# Reshaping a minibinder for a disulfide oxidoreductase

The target is a disulfide oxidoreductase: MEQKSETGKITKDMIIGEILQKNPETSEVFMELGIHCIGCHGGAFESLEDGLKAHGKTDKDVEEAVKKMNEIVGKKKAD

The starting design is a 90-residue minibinder: PKSLDELLDAMLEAAKDPNKEKEVAELIDEIVKNFKKLLKRKRSKISKKIQKLAKFLIEQLEKARKNVKSLMMIRIVYNMGKYTLRKMLN

A model of the two together, with the target as the first chain:
Amino acid sequence: MEQKSETGKITKDMIIGEILQKNPETSEVFMELGIHCIGCHGGAFESLEDGLKAHGKTDKDVEEAVKKMNEIVGKKKAD
Amino acid sequence: PKSLDELLDAMLEAAKDPNKEKEVAELIDEIVKNFKKLLKRKRSKISKKIQKLAKFLIEQLEKARKNVKSLMMIRIVYNMGKYTLRKMLN
Repeated sequence: MEQKSETGKITKDMIIGEILQKNPETSEVFMELGIHCIGCHGGAFESLEDGLKAHGKTDKDVEEAVKKMNEIVGKKKAD
Repeated sequence: PKSLDELLDAMLEAAKDPNKEKEVAELIDEIVKNFKKLLKRKRSKISKKIQKLAKFLIEQLEKARKNVKSLMMIRIVYNMGKYTLRKMLN
């Protein structure tokens, strides 16, 4: 059972709505990706991976988004 | 006259009652107006990142108006609104 040394880290399996509710600063990544449907009926209830892929993003784009989100959250924690 | 912070609080509280869809939509409209005013007034004093975030928030508020029944969506917009307001005022 993998227990994380990365408590508070964002993963692609996390629900978009939960990510944004807990880490509103990550909305910057969604804004940059052109994901204008966060407020749409289905968008907030999907996993980050599923939501991004529904908007035509690749596995590579998903990995980049996770990285950027964790960088933003990591900067906030350090400050 | 309600502050932007009070409008956001009122929006989230009203959203808990499904019979208050119209009130939630009206509060969202007022919140959008107030964010637009604040953004215009503070444009040169806040970073371009925060300006873009405020504009994105306005877009999400307008979409939430079309989906006022979704408490999860309203909570997301509420949290984004509070975060953005703090950034614009500091």

All structures and binding effects described here are computed predictions, and none has been measured in an experiment.

## Helix 3 and the patch around target Met31

The first step is F56S, in the binder's third helix, and predicted affinity decreases sharply. In the starting design, binder Phe56 rests against the target's Ser27, Met31 and Ile38. With serine there, the binder has no reliable placement on the target. A small polar side chain probably cannot cover this largely hydrophobic patch as the ring does.

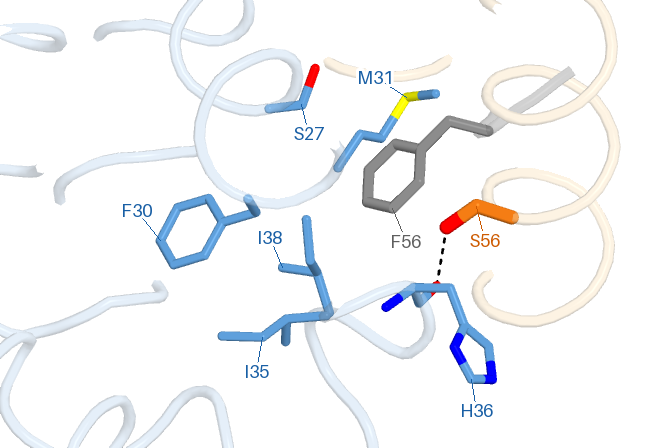
F56S, with the old side chain in gray, the new one in orange and target residues, including Ser27, Met31 and Ile38, in blue. Each close-up shows one of several predicted models, with close polar atoms joined by dashes; the text follows the consensus of the predictions, so the two can differ.

Next comes K49S/F56M, which also brings a large decrease in predicted affinity. Binder Lys49, earlier in the same helix, originally lies against target Glu28 and forms a salt bridge with it. Serine cannot supply that charge, and the ring at 56 goes at the same time. The resulting pose is uncertain, and this step cannot separate the effects.

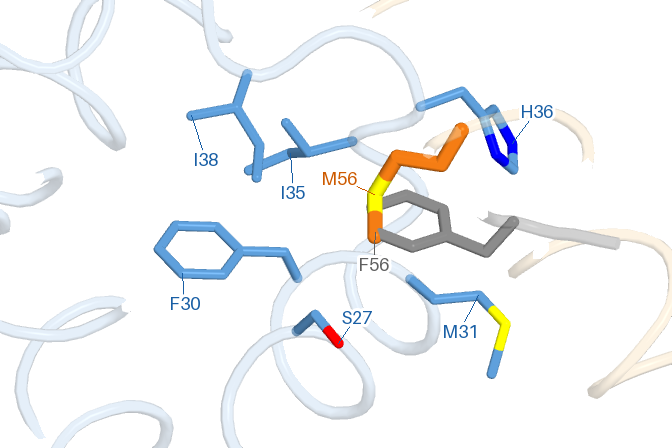
The F56M change near target Ser27, Phe30, Met31 and Ile38.

With F56M alone, predicted affinity again falls far below that of the start. No dependable pose emerges even with binder Lys49 intact, so replacing Phe56 is enough to do the damage. Methionine is hydrophobic but slender and flexible, which suggests that this patch needs the broad, rigid shape of a ring.

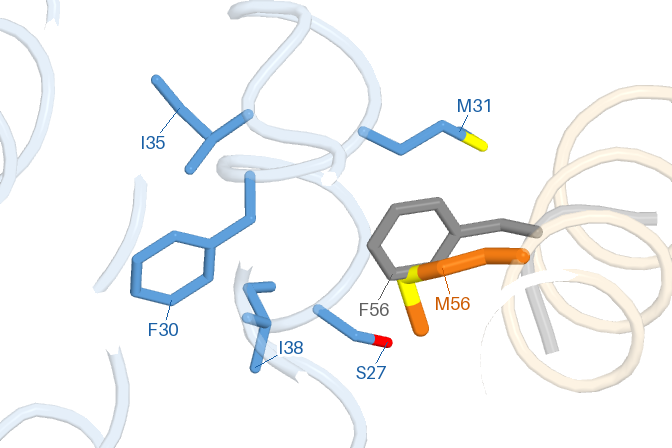
F56M laid onto the earlier design's pose, beside target Phe30, Met31 and Ile38.

## Along the target helix from Pro24 to Glu32

Y83F, in the binder's fourth helix, decreases predicted affinity steeply. Binder Tyr83 sits against target Pro24 and Glu25, and the variant has no clear binding position. Phenylalanine keeps the ring and lacks only the hydroxyl. That polar tip may suit these acidic surroundings, although the starting contacts show no hydrogen bond to explain so large a loss.

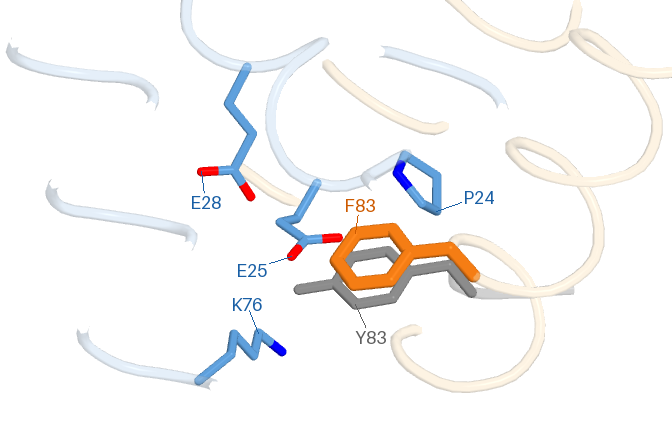
Y83F next to target Pro24, Glu25 and Glu28.

Back on helix 3, K52M produces a large drop in predicted affinity. Binder Lys52 leans on target Met31, a contact that lysine can make through its long hydrocarbon stem. Methionine looks like a reasonable partner for the same residue, yet the complex is no longer modelled with confidence. The contacts do not reveal why.

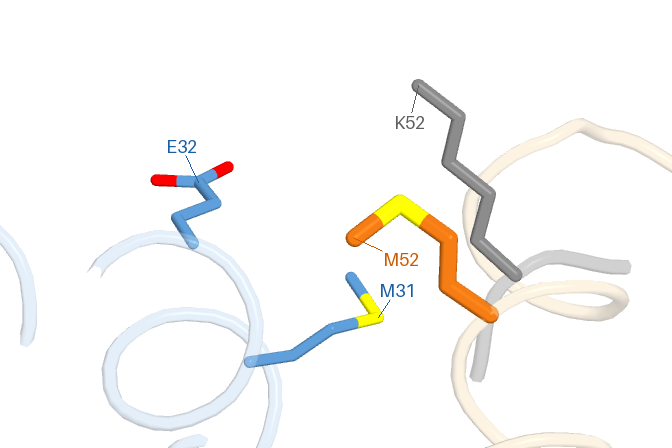
K52M superimposed on the earlier design's pose, with target Met31 and Glu32.

Combining changes as F56M/Y83F leaves predicted affinity far lower than in the starting design. The binder's ring against target Met31 and Ile38 is gone, the one against Pro24 and Glu25 is altered, and the pose is unresolved. Each change is damaging alone, and neither rescues the other.

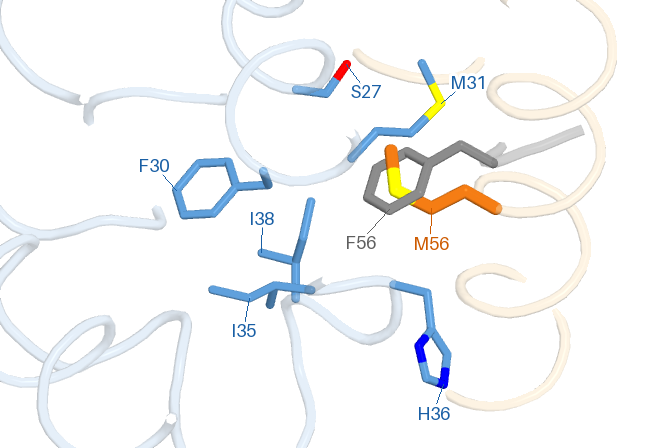
The F56M change of this pair, among target Ser27, Met31 and Ile38.

The next change is L53I, and predicted affinity decreases greatly. Binder Leu53, on helix 3, only grazes target Ser27 and Met31, yet its isomer leaves the binder without a trustworthy pose. Isoleucine branches closer to the backbone and is less favorable in helices, so local shape may matter here. The starting design remains the best design so far.

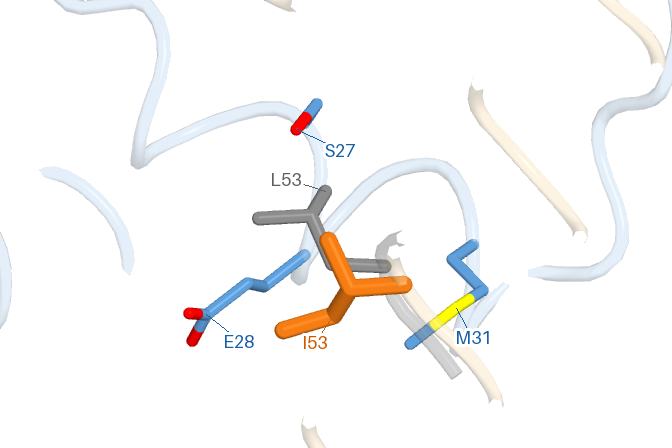
L53I facing target Ser27, Glu28 and Met31.

## Charged side chains near target Gln21 and Glu28

With R75K, on helix 4, predicted affinity increases. Binder Arg75 hardly reaches target Gln21, whereas lysine settles against it. Contacts shift on helix 3 too: binder Phe56 gains target Phe30, and binder Gln60 trades its hydrogen bond to the backbone of target Gly39 for one to Ile38. Binder Lys63 loses its bond to the backbone of target His36. The slimmer lysine may let the whole binder seat differently, and it is carried forward.

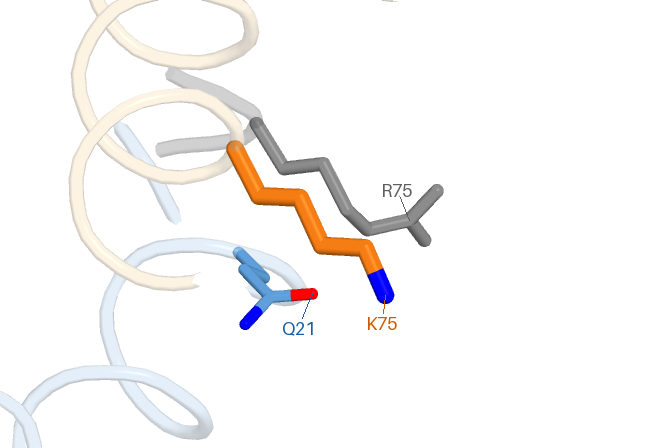
R75K alongside target Gln21.

K49R makes the opposite swap on helix 3 and raises predicted affinity. In the best design so far, binder Lys49 forms a salt bridge with target Glu28. Arginine keeps that bridge, lies against Glu28 and also pairs with target Glu32. Its broad guanidinium group seems well suited to spanning carboxylates a helical turn apart. Arg49 joins Lys75 in the design.

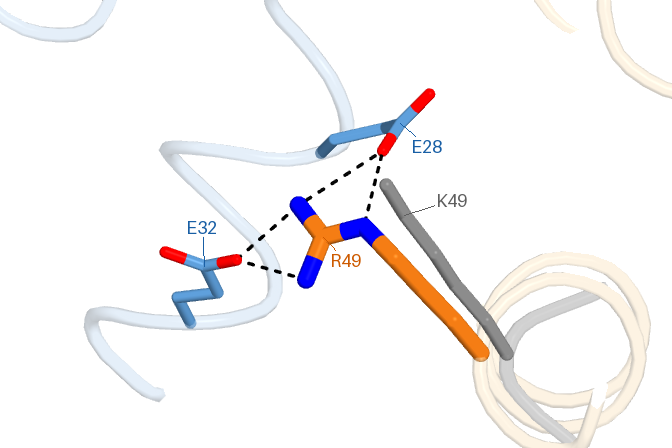
K49R opposite target Glu28 and Glu32.

## The loop around target His36 and the face of helix 4

Shortening a helix 3 side chain with Q60N decreases predicted affinity. Binder Gln60 hydrogen bonds to the backbone of target His36 and Ile38, while asparagine merely brushes the loop from His36 to Gly39. Both side chains end in an amide, so the likely problem is reach: asparagine is one methylene shorter.

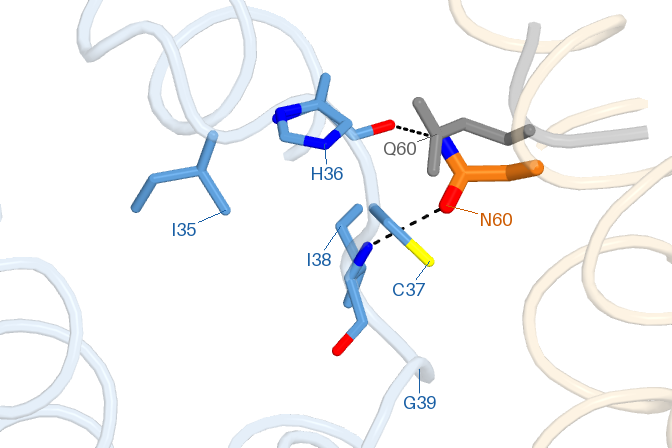
Q60N beside the target loop from Ile35 to Gly39.

F56V/N79G changes helices 3 and 4 together, and predicted affinity drops a long way. Binder Val56 keeps target Met31 and picks up His36, but loses the ring's contacts with Phe30 and Ile38. Binder Asn79 rests on target Gln21 and Pro24, whereas glycine only skims Pro24. Elsewhere, binder Lys63 gains target Cys40 and binder Gln60 loses its bond to the target His36 backbone. Both changes remove packing surface, so either could contribute.

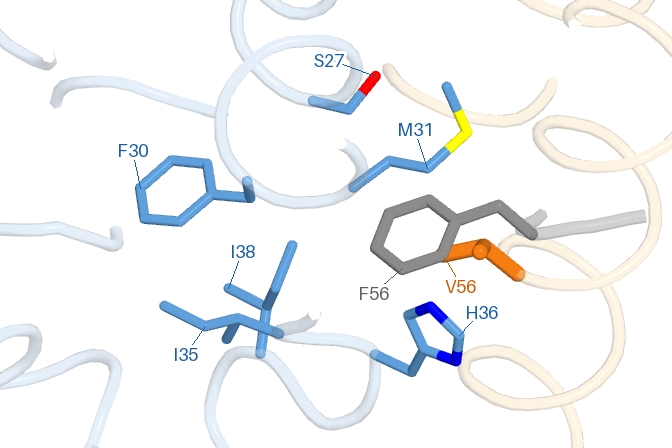
The F56V change with target Phe30, Met31, His36 and Ile38.

A large decrease in predicted affinity follows Q60N/Y83H. In the best design so far, binder Tyr83 touches target Pro24, Glu25 and Glu28 and hydrogen bonds to Glu28, while binder Gln60 holds the target loop. The variant cannot be placed reliably. It fares worse than Q60N alone, suggesting that the smaller histidine ring adds a cost, at least in this pairing.

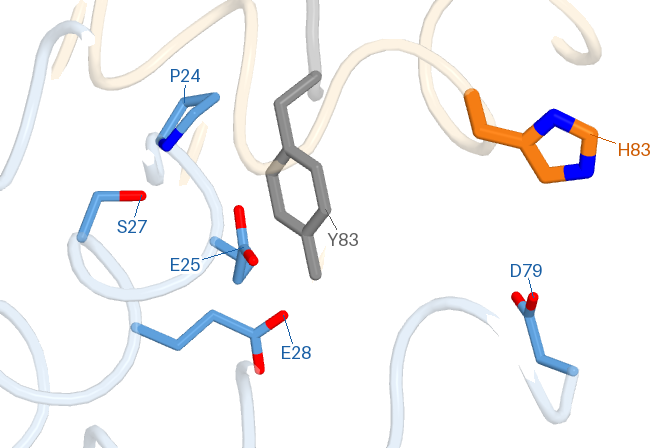
The Y83H change laid onto the earlier design's pose, near target Pro24, Glu25 and Glu28.

K52V/M72Q leaves predicted affinity essentially unchanged. Binder Val52 touches target Met31 as lysine does. On helix 4, binder Met72 lies against target Gly17 and Phe45, while glutamine meets Ala44 instead. Binder Leu53 gains target Ser27, and binder Phe56 and Gln60 both engage target Ile35, but binder Lys75 and Asn79 lose their packing on target Gln21 and Pro24, respectively. The gains and losses may cancel, and neither change is kept.

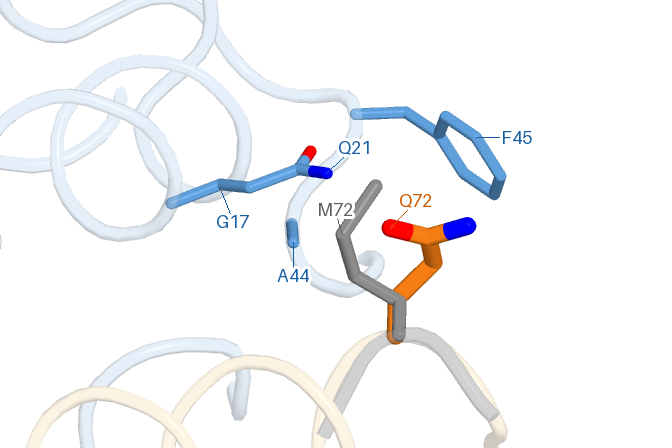
The M72Q change among target Gly17, Ala44 and Phe45.

## Helix 3 against target Met31 and Cys37

Predicted affinity decreases with L53M. Binder Leu53 by now sits against both Glu28 and Met31 of the target, and methionine retains only Glu28. Binder Tyr83 also stops packing against that glutamate. As with isoleucine, a side chain of similar size and hydrophobicity seems unable to reproduce leucine's fit.

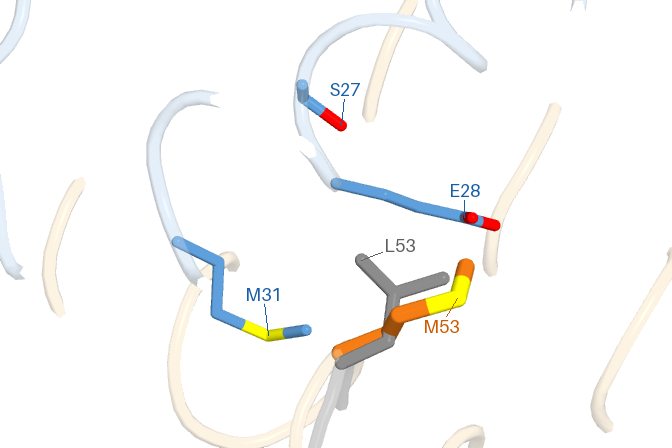
L53M near target Ser27, Glu28 and Met31.

The pair P1S/K63E increases predicted affinity. Binder position 1, in a loop at the start of the chain, makes no lasting target contact as either residue. On helix 3, binder Lys63 touches target Cys37, and glutamate extends that contact to Cys40. The added packing is a plausible cause, but neither change is tested alone. Both enter the best design so far.

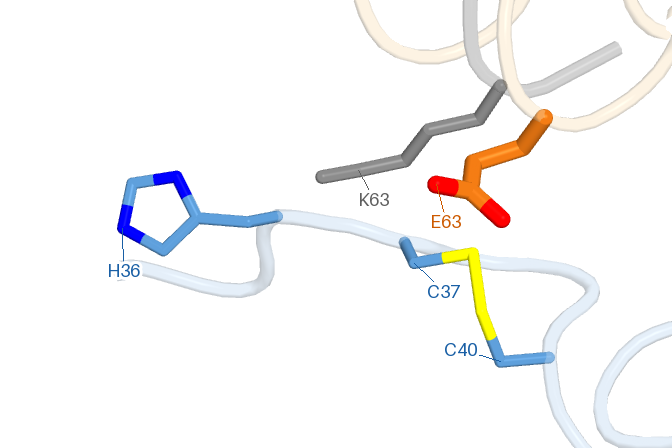
The K63E change beside target His36, Cys37 and Cys40.

L53Y puts an aromatic ring on helix 3, and predicted affinity goes down. Binder Tyr53 keeps leucine's contacts with target Glu28 and Met31, adds Ser27, and hydrogen bonds to Ser27 and the Pro24 backbone. However, binder Arg49, Glu63 and Met73 lose their contacts with target Met31, Cys40 and Gly39, respectively. The bulky ring may gain its local contacts by nudging the rest of the interface out of place.

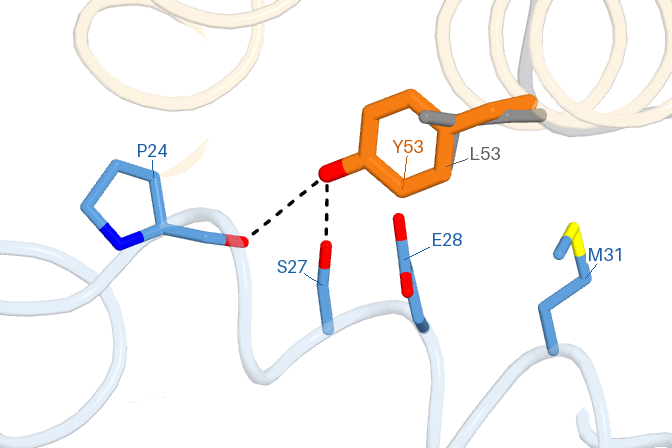
L53Y with target Pro24, Ser27, Glu28 and Met31.

## Helix 4 around target Pro24

M80F/Y83H, both on helix 4, lowers predicted affinity. Binder Phe80 meets target Ser27 just as methionine does. Binder His83 keeps tyrosine's contacts with target Pro24 and Glu25 and the hydrogen bond to Glu28, but no longer packs against Glu28. Binder Glu63 gains a hydrogen bond to target His36, while binder Arg49 loses target Met31 and binder Asn79 loses its bond to the target Gln21 backbone. The fit may be looser overall, though neither change can be singled out.

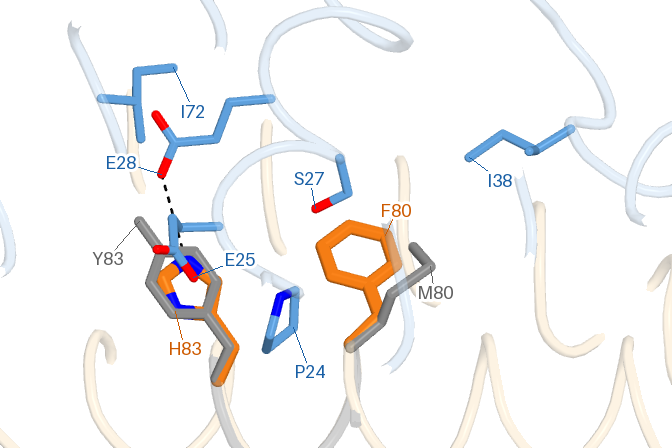
M80F and Y83H near target Pro24, Glu25, Ser27 and Glu28.

Lengthening a helix 4 amide with N79Q increases predicted affinity, and the change is kept. Binder Asn79 rests on target Gln21 and Pro24 and hydrogen bonds to the Gln21 backbone. Glutamine preserves the packing without that bond, so the contacts alone do not explain the gain. Its greater preference for helices is one possible reason.

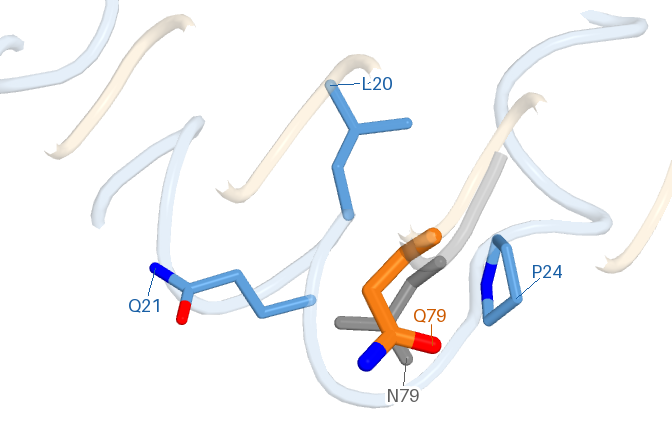
N79Q next to target Leu20, Gln21 and Pro24.

## What this target wants from a binder

The best design overall carries P1S/K49R/K63E/R75K/N79Q. Its interface is modelled with confidence, and its predicted affinity is far higher than that of the start.

Its sequence is: SKSLDELLDAMLEAAKDPNKEKEVAELIDEIVKNFKKLLKRKRSKISKRIQKLAKFLIEQLEEARKNVKSLMMIKIVYQMGKYTLRKMLN

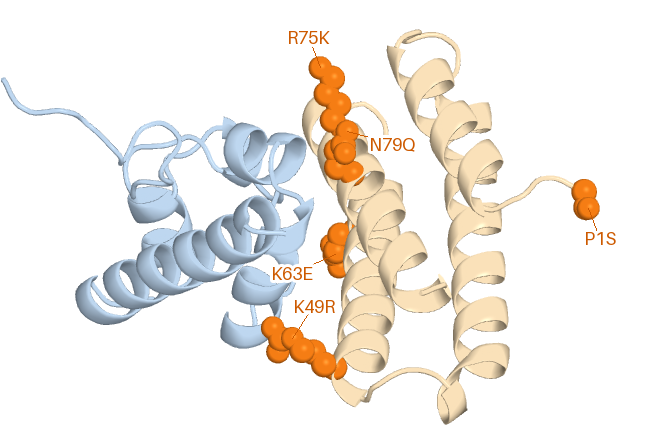
The whole final complex, with the target in pale blue, the binder in pale orange and side chains that differ from the start as orange spheres.

On binder helix 3, the predictions favor phenylalanine at 56 to cover target Phe30, Met31 and Ile38, with leucine at 53 against target Glu28 and Met31. Around that hydrophobic center they favor polar side chains with reach: arginine at 49 to bridge target Glu28 and Glu32, and glutamine at 60 to bond with the backbone of target His36 and Ile38. Glutamate at 63, beside target Cys37, is also favored, though only tested together with serine at 1.

On binder helix 4, they favor lysine at 75 and glutamine at 79 against target Gln21, and tyrosine at 83, hydroxyl included, against target Pro24, Glu25 and Glu28. Binder Met72, Met73, Ile76 and Met80 supply further hydrophobic packing, although no step isolates their contributions.

The predictions argue against giving up the binder's ring at 56, shortening the amide at 60, removing the hydroxyl at 83 or placing methionine at 52. They also disfavor isoleucine, methionine and tyrosine at 53, where even added hydrogen bonds do not appear to make up for packing lost elsewhere.